# Nanobody mutants against a Pseudoalteromonas DUF192 domain-containing protein

Target sequence: MTCSVFNHQLKTTAGHTVCNLFIANTWWLRLRGLLGRTLSENDGLLITPCNSVHMLGMRYAIDVIYLNKQNTIIKIVKNLRPWQFSACGKACKVIELSIKNGNTKTLKVGDNLIIE

Starting nanobody, numbered sequentially along the chain: QVQLQESGGGLVQAGGSLRLSCAASGNTDGIFFMGWYRQAPGKEREFVAGILLGEPVYADSVKGRFTISRDNAKNTVYLQMNSLKPEDTAVYYCAAVLFGSFRMYWGQGTQVTVSS

Co-folded model of the target and the binder:
Amino acid sequence: MTCSVFNHQLKTTAGHTVCNLFIANTWWLRLRGLLGRTLSENDGLLITPCNSVHMLGMRYAIDVIYLNKQNTIIKIVKNLRPWQFSACGKACKVIELSIKNGNTKTLKVGDNLIIE
Amino acid sequence: QVQLQESGGGLVQAGGSLRLSCAASGNTDGIFFMGWYRQAPGKEREFVAGILLGEPVYADSVKGRFTISRDNAKNTVYLQMNSLKPEDTAVYYCAAVLFGSFRMYWGQGTQVTVSS
Repeated sequence: MTCSVFNHQLKTTAGHTVCNLFIANTWWLRLRGLLGRTLSENDGLLITPCNSVHMLGMRYAIDVIYLNKQNTIIKIVKNLRPWQFSACGKACKVIELSIKNGNTKTLKVGDNLIIE
Repeated sequence: QVQLQESGGGLVQAGGSLRLSCAASGNTDGIFFMGWYRQAPGKEREFVAGILLGEPVYADSVKGRFTISRDNAKNTVYLQMNSLKPEDTAVYYCAAVLFGSFRMYWGQGTQVTVSS
């Protein structure tokens, strides 16, 4: 493969890039990807539609951002560990990030994000 | 929808044994994980043991003392708990995850109390 599958971007409304983004719209693609590889520091996984995360069989922790339909952050979960779970009933999108992503430190509930 | 019903909880002295059962009903096709979490008062729900893609997996704290098994014909998992300790005292919840879903299904829980 000569192309990255992380061909979208997650950005703030100020234009700052949070991560390169892979959009997973099937459950099995997420399961295959996460069980077989680690998420690199600047890459993220968008799962839609989705309002929950389970860390079954994972070997590393992640950060999780929950978005509503307007791409507003409605919940942030830092350092979700293997075998843990999380949910946000009002979310329709989930973003999974490396816990080492430094571009997320200023993100807060209520911020809007842009998916390009 | 999947419904999960736990049974087999109770009061037992330290060093004793209990066997928990969890029966799955409803739309159970495609369950790829069935297992047990537990929650002590004031603590987060934590993983105990499960069958993930047919393979038993155990939390370190119960390895060697607990054994999980599954009867696929009955969609039922069993947790044999031996050498019980007071720190095993918790509500034990059955959990299941199906292919094609990011959602974790939960039972109502069964109390296990281990007296010293």

All structures and binding effects here are predictions from computer-generated interfaces, not measurements.

## CDR3 and binder position 57

In the binder's CDR3, F99 rests against target W27, which G100 only grazes. If I introduce F99→Y and G100→L, does binding go down?

Prediction: Yes, it drops sharply, and the starting design remains the incumbent. The mutant cannot be placed reliably on the target, so contacts offer no explanation. Losing glycine's flexibility may disturb the loop.

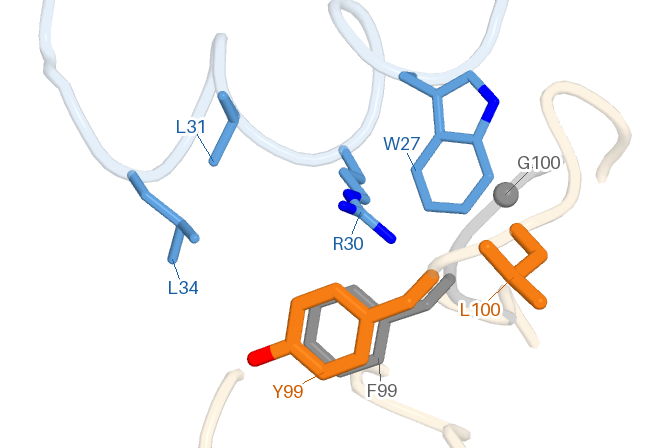
F99→Y and G100→L near target W27, R30, L31 and L34, with old side chains gray, new ones orange and target residues blue. In every panel, a dashed line is a polar contact in that particular model; the text counts only contacts that most of the models share.

Binder F102 touches target W27, R30, I47 and C50, and its backbone hydrogen-bonds to target S52. Binder M104 lies against target H54 and F85. Would it be true to say that F102→N with M104→P impairs recognition?

Prediction: Not true; recognition improves, and this mutant becomes the incumbent. N102 touches target L29 and the S52–H54 strand, hydrogen-bonding to the S52 backbone, while P104 keeps only F85. Binder Y37 and L52 gain packing on target W83, V97 trades target H54 for F85, and R45 loses F85. Asparagine suits exposed backbone and proline stiffens loops, so either could help seat CDR3.

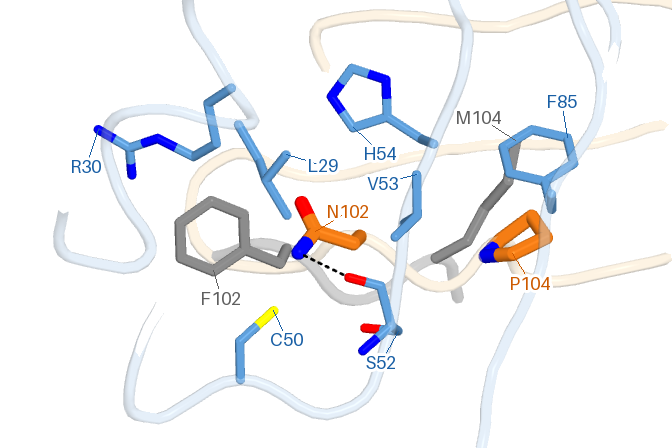
F102→N and M104→P with target L29, R30, S52–H54 and F85.

Binder V57, in CDR2, touches target W83, and F99 now leans on target R30. May I ask whether V57→Y with F99→R reduces the binder's hold?

Prediction: No, the hold becomes firmer, and both replacements are carried forward. Y57 stays on W83, while R99 has no lasting target contact. A broad aromatic ring may cover tryptophan better than valine does, though its contribution is not isolated.

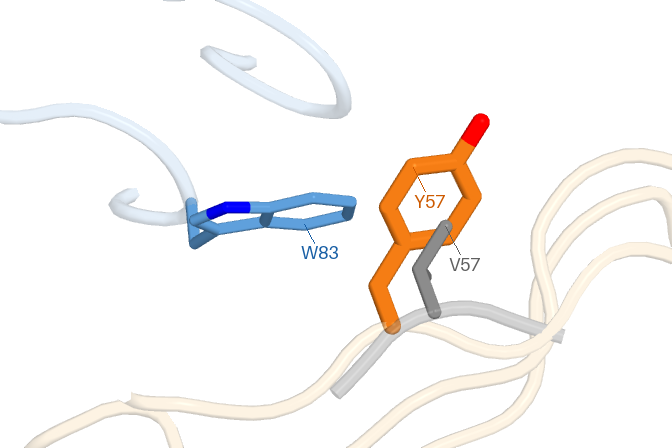
V57→Y beside target W83.

Binder N102 lies along target S52–H54, and P104 meets target F85. With N102→H and P104→V, would the binder hold on more firmly?

Prediction: No, less firmly, so the incumbent stays. V104 still meets F85, but H102 has only a hydrogen bond from its backbone to S52. Lost strand packing or a looser loop could be responsible.

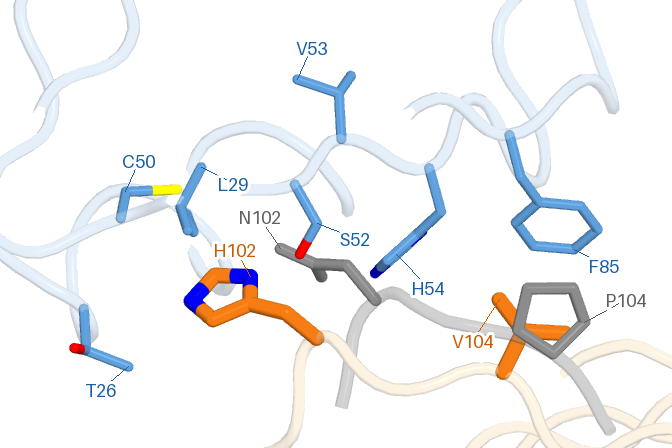
N102→H and P104→V with target S52–H54 and F85.

Binder Y57 sits on target W83, and P104 on target F85. What do Y57→F and P104→L do to target engagement?

Prediction: Probably much weaker engagement, and neither is kept. F57 retains W83, L104 adds target H54, and N102 gains a hydrogen bond through its backbone. However, binder F32, Y37 and V97 lose packing on target L56, W83 and F85, respectively. Leucine may wedge the surfaces apart, although the missing tyrosine hydroxyl could also matter.

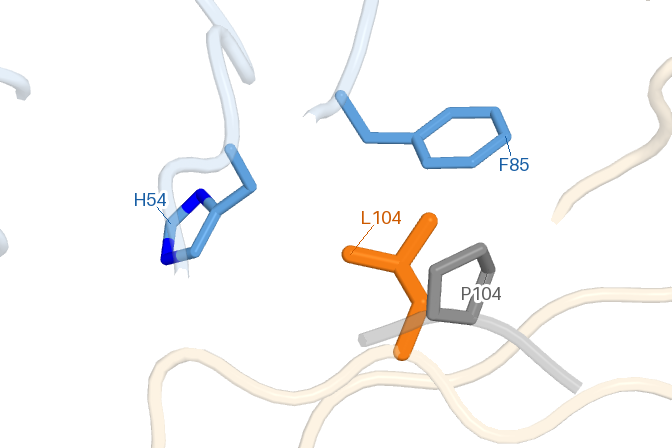
P104→L beside target H54 and F85.

## Around target L56 and S52

Binder F32, in CDR1, touches target L56, and binder L52, in CDR2, touches both L56 and W83. Is it true that F32→H with L52→E leaves binding unaffected?

Prediction: No, binding drops steeply, and the incumbent stands. No dependable bound arrangement emerges. Polar and charged groups plausibly suit this hydrophobic patch poorly, since they must shed water to enter it.

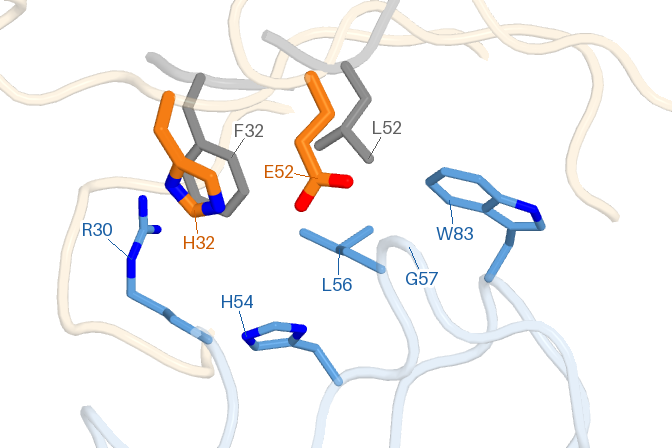
L52→E and F32→H near target H54, L56, G57 and W83.

Binder L52 covers target L56 and W83, while N102 hydrogen-bonds to the target S52 backbone. If I introduce L52→K and N102→D, does binding go down?

Prediction: Yes, it falls a long way, and both are discarded. K52 hydrogen-bonds to the L56 backbone but loses leucine's packing. D102 touches and hydrogen-bonds to S52, yet leaves target V53 and H54. The polar contacts seemingly cannot repay the lost packing and the cost of bringing charges into the interface.

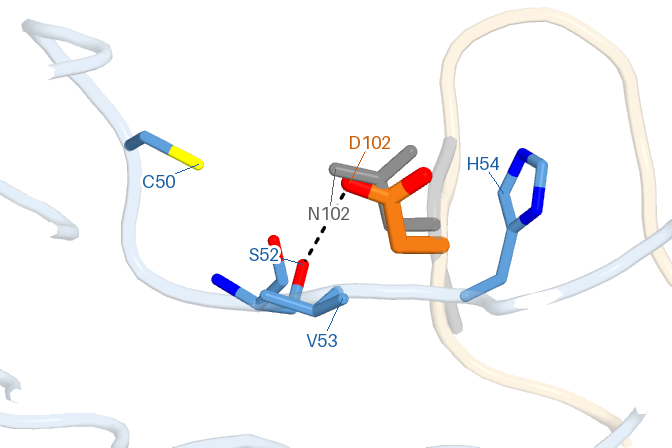
N102→D beside target C50 and S52–H54.

Next to N102 on the target's S52–H54 strand, binder R103 merely brushes target N51, S52 and A87–G89. N102→G with R103→G would impair recognition: true?

Prediction: Not true; recognition stays about steady, and the incumbent is retained. G102 hydrogen-bonds to S52 through its backbone, and G103 makes no persistent contact. Neither side chain appears indispensable here, perhaps because a flexible backbone can reach the strand itself.

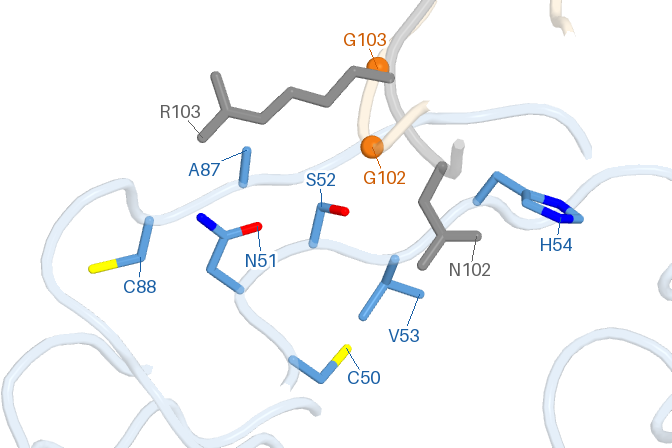
N102→G and R103→G with target C50–H54, A87 and C88.

## Binder position 53 and CDR3

Binder L53, in CDR2, has no stable target contact, and R103 only skims the area around target S52 and A87. Might L53→Y with R103→L reduce the hold?

Prediction: No, the hold becomes firmer, making this the incumbent. Y53 hydrogen-bonds to target R30 and rests on target L34, while L103 settles against S52 and A87. Tyrosine offers both a hydroxyl and a ring to this partly polar helical surface, and leucine suits alanine's methyl group. Either or both may supply the gain.

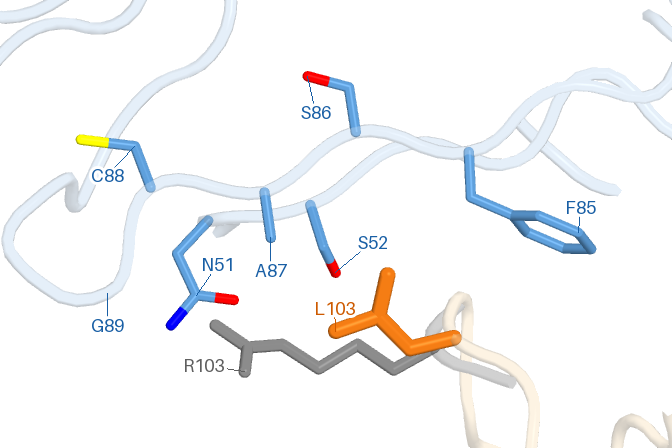
R103→L with target N51, S52 and F85–G89.

Binder G100 makes no regular target contact, whereas L103 touches target S52 and A87. With G100→S and L103→G, would the binder hold on more firmly?

Prediction: No, less firmly; the incumbent stays. Neither new residue engages the target, and N102 loses its hydrogen bond to the S52 backbone and its packing on target V53. Leucine may brace its neighbor, or serine may alter the loop's turn.

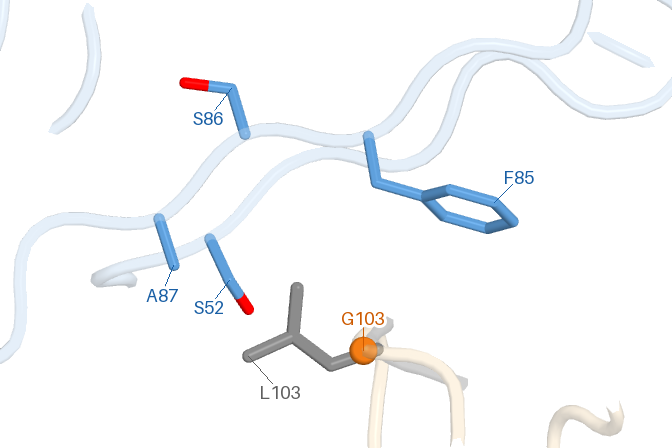
L103→G beside target S52 and F85–A87.

## The patch at target L56 and W83

Binder L52 touches target L56 and W83, and P104 touches target F85. How do L52→Y and P104→F affect engagement?

Prediction: Probably far weaker engagement, so neither is adopted. Y52 adds target G57, F104 adds target H54 and L56, and binder R45 regains F85. Yet Y37, V97 and N102 lose packing on target W83, F85 and V53, respectively. The Y37 and V97 losses also accompany leucine at 104, suggesting that bulk there displaces neighboring contacts.

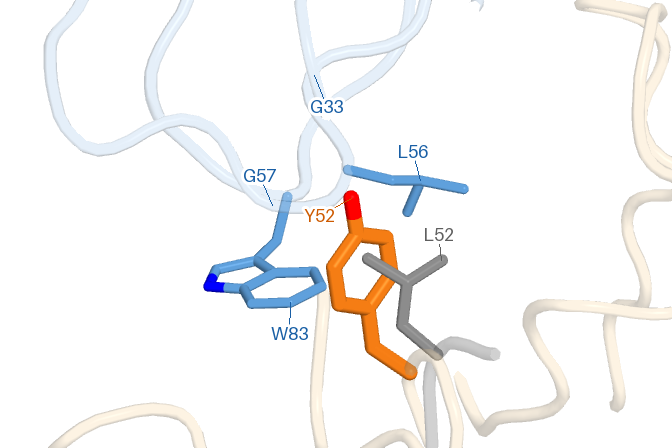
L52→Y with target G33, L56, G57 and W83.

Binder F33 and L52 both press on target L56 and W83. Is binding unaffected by F33→M with L52→Y?

Prediction: No, binding drops, and the incumbent remains. M33 keeps both partners, while Y52 adds target L34, G57 and a hydrogen bond to the L56 backbone. These contacts do not explain the decline, though flexible methionine may fit less snugly than a ring.

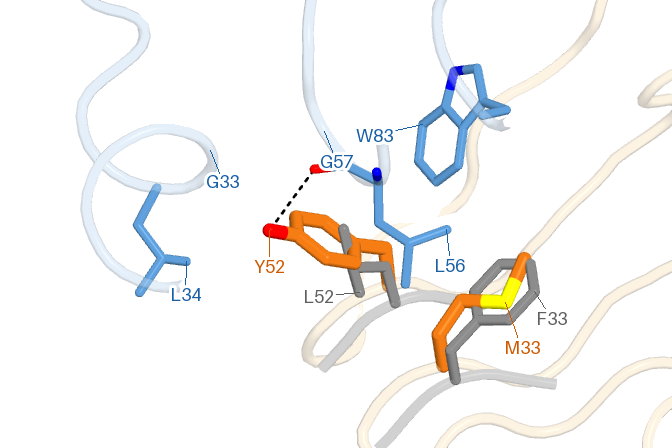
L52→Y and F33→M with target L34, L56, G57 and W83.

Binder L52 lies on target L56 and W83. In this incumbent, N102 lines target S52–H54 and hydrogen-bonds to both the backbone and side chain of S52. If I introduce L52→R and N102→I, does binding go down?

Prediction: Yes, it drops, and the mutant is set aside. R52 keeps leucine's partners and adds target G57, but binder Y53 loses target L34. I102 preserves strand packing without the hydrogen bonds. Their loss, or a charge on the hydrophobic patch, may account for the result.

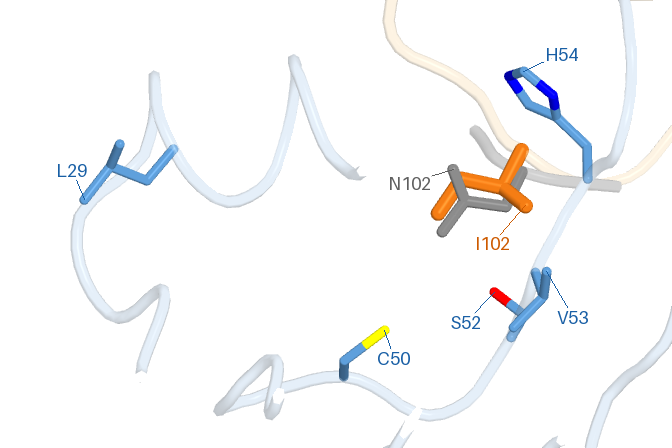
N102→I beside target L29, C50 and S52–H54.

Binder L52 and Y57 share target W83, with L52 also reaching target L56. L52→V with Y57→W would impair recognition: true?

Prediction: True, recognition is impaired, so the incumbent stands. W57 keeps W83 and adds target R59, but V52 touches only W83. Valine is probably too short to span the patch, and the larger ring apparently does not compensate.

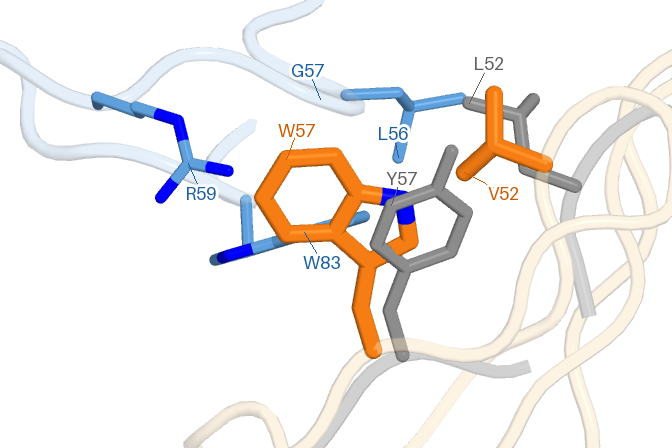
L52→V and Y57→W with target L56, G57, R59 and W83.

Binder L52 spans target L56 and W83, while L103 meets target S52 and A87. Could L52→W with L103→F reduce the hold?

Prediction: Yes, the hold is reduced, and both leucines stay. W52 adds target G57, while F103 leaves S52 to lie along target F85–A87. The bigger rings reach more residues but may fit these surfaces less closely.

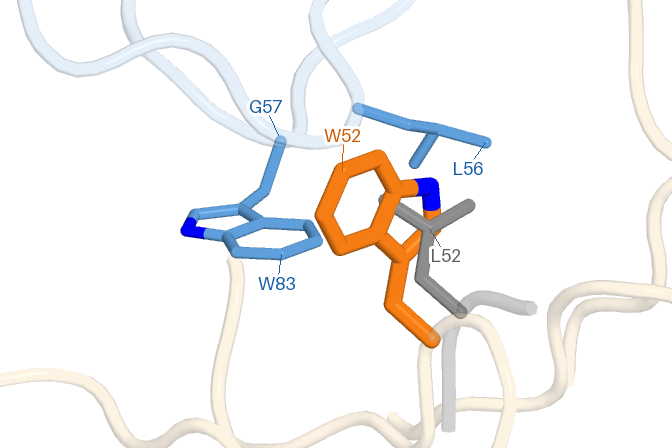
L52→W beside target L56, G57 and W83.

## Along the target's S52–H54 strand

Binder R99 has no settled target partner, while N102 lies on the strand and hydrogen-bonds to target S52. With R99→D and N102→Y, would the binder hold on more firmly?

Prediction: No, less firmly, leaving the incumbent in place. D99 forms a salt bridge with target R30. Y102 keeps the strand packing and adds target T26, but has no hydrogen bonds to S52. The salt bridge may be too exposed to offset that loss.

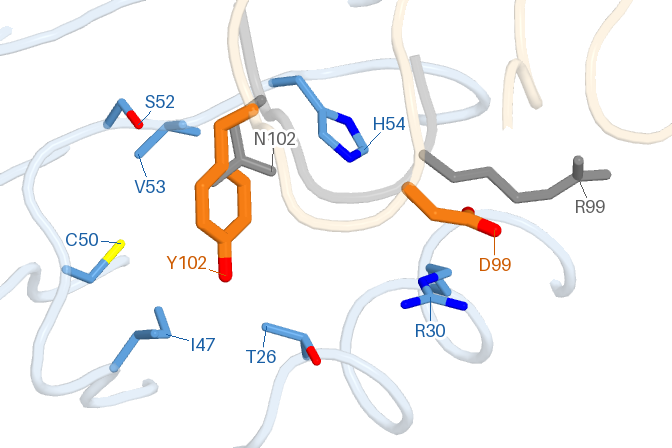
N102→Y and R99→D with target T26, R30 and S52–H54.

Binder F33 covers target L56 and W83, and N102 hydrogen-bonds to target S52. What follows for engagement from F33→I with N102→Y?

Prediction: Probably much weaker engagement; the incumbent is kept. The model finds no trustworthy placement, so new contacts are unknown. Y102 does less harm when paired with D99, which tentatively implicates the missing F33 ring.

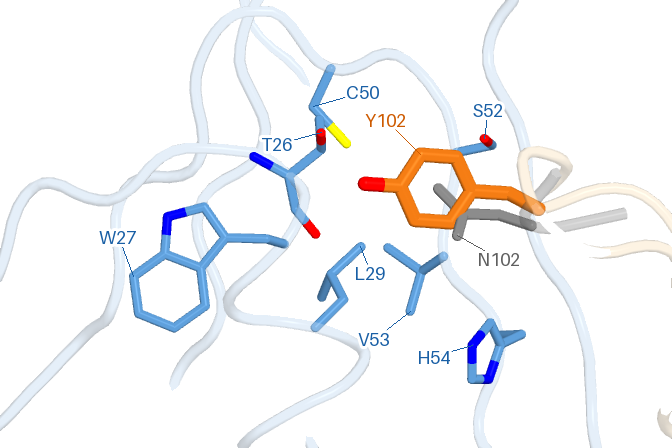
N102→Y, laid onto the incumbent's pose, near target T26, W27 and S52–H54.

Again starting from binder F33 on target L56 and W83, and N102 on the target strand, do F33→L and N102→V leave binding unaffected?

Prediction: No, binding drops greatly, and neither is kept. L33 retains L56 but loses W83, while V102 touches the strand without hydrogen bonds. Weakening two separate attachment points probably explains the size of the fall.

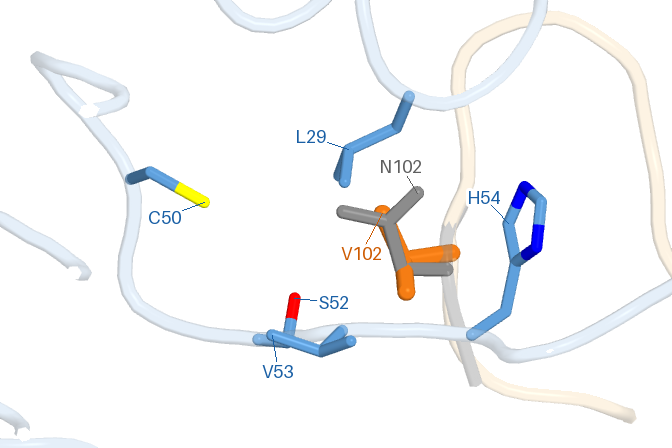
N102→V beside target L29, C50 and S52–H54.

## What this target wants from a binder

The best design carries L53→Y, V57→Y, F99→R, F102→N, R103→L and M104→P. It is predicted to bind far better than the starting nanobody, with a confidently modelled interface.

Final sequence: QVQLQESGGGLVQAGGSLRLSCAASGNTDGIFFMGWYRQAPGKEREFVAGILYGEPYYADSVKGRFTISRDNAKNTVYLQMNSLKPEDTAVYYCAAVLRGSNLPYWGQGTQVTVSS

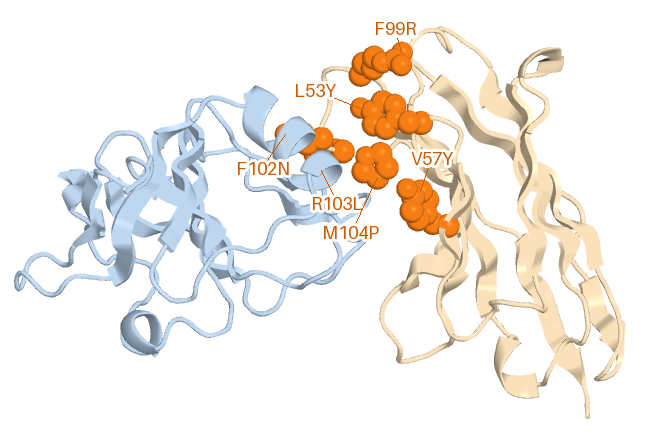
The final complex, with the target pale blue, the binder pale orange and changed side chains as orange spheres.

The predictions favor hydrophobic cover over target L56, W83 and F85. Binder F33 and L52 span L56 and W83, with F32 and V97 also on L56, and Y37, F47 and Y57 on W83. Y37, V97, P104 and W106 surround F85. Y37 also hydrogen-bonds to the W83 backbone, and framework E44 forms a salt bridge with target R81.

Because the replacements come in pairs, individual preferences are inferences. The predictions favor aromatic rings at binder positions 33 and 57, leucine at 52 and 103, and compact proline at 104. Tyrosine at 53 suits target R30 and L34. Position 102 appears to need a small residue that can hydrogen-bond to target S52, such as asparagine, while 99 needs no direct contact.

They argue against charge or a change of size at binder position 52, aliphatic side chains at 33, hydrophobic ones at 102, bulk at 104 and replacing G100. Extra contacts alone are a poor guide, since several mutants reach more target residues yet are predicted to bind less well.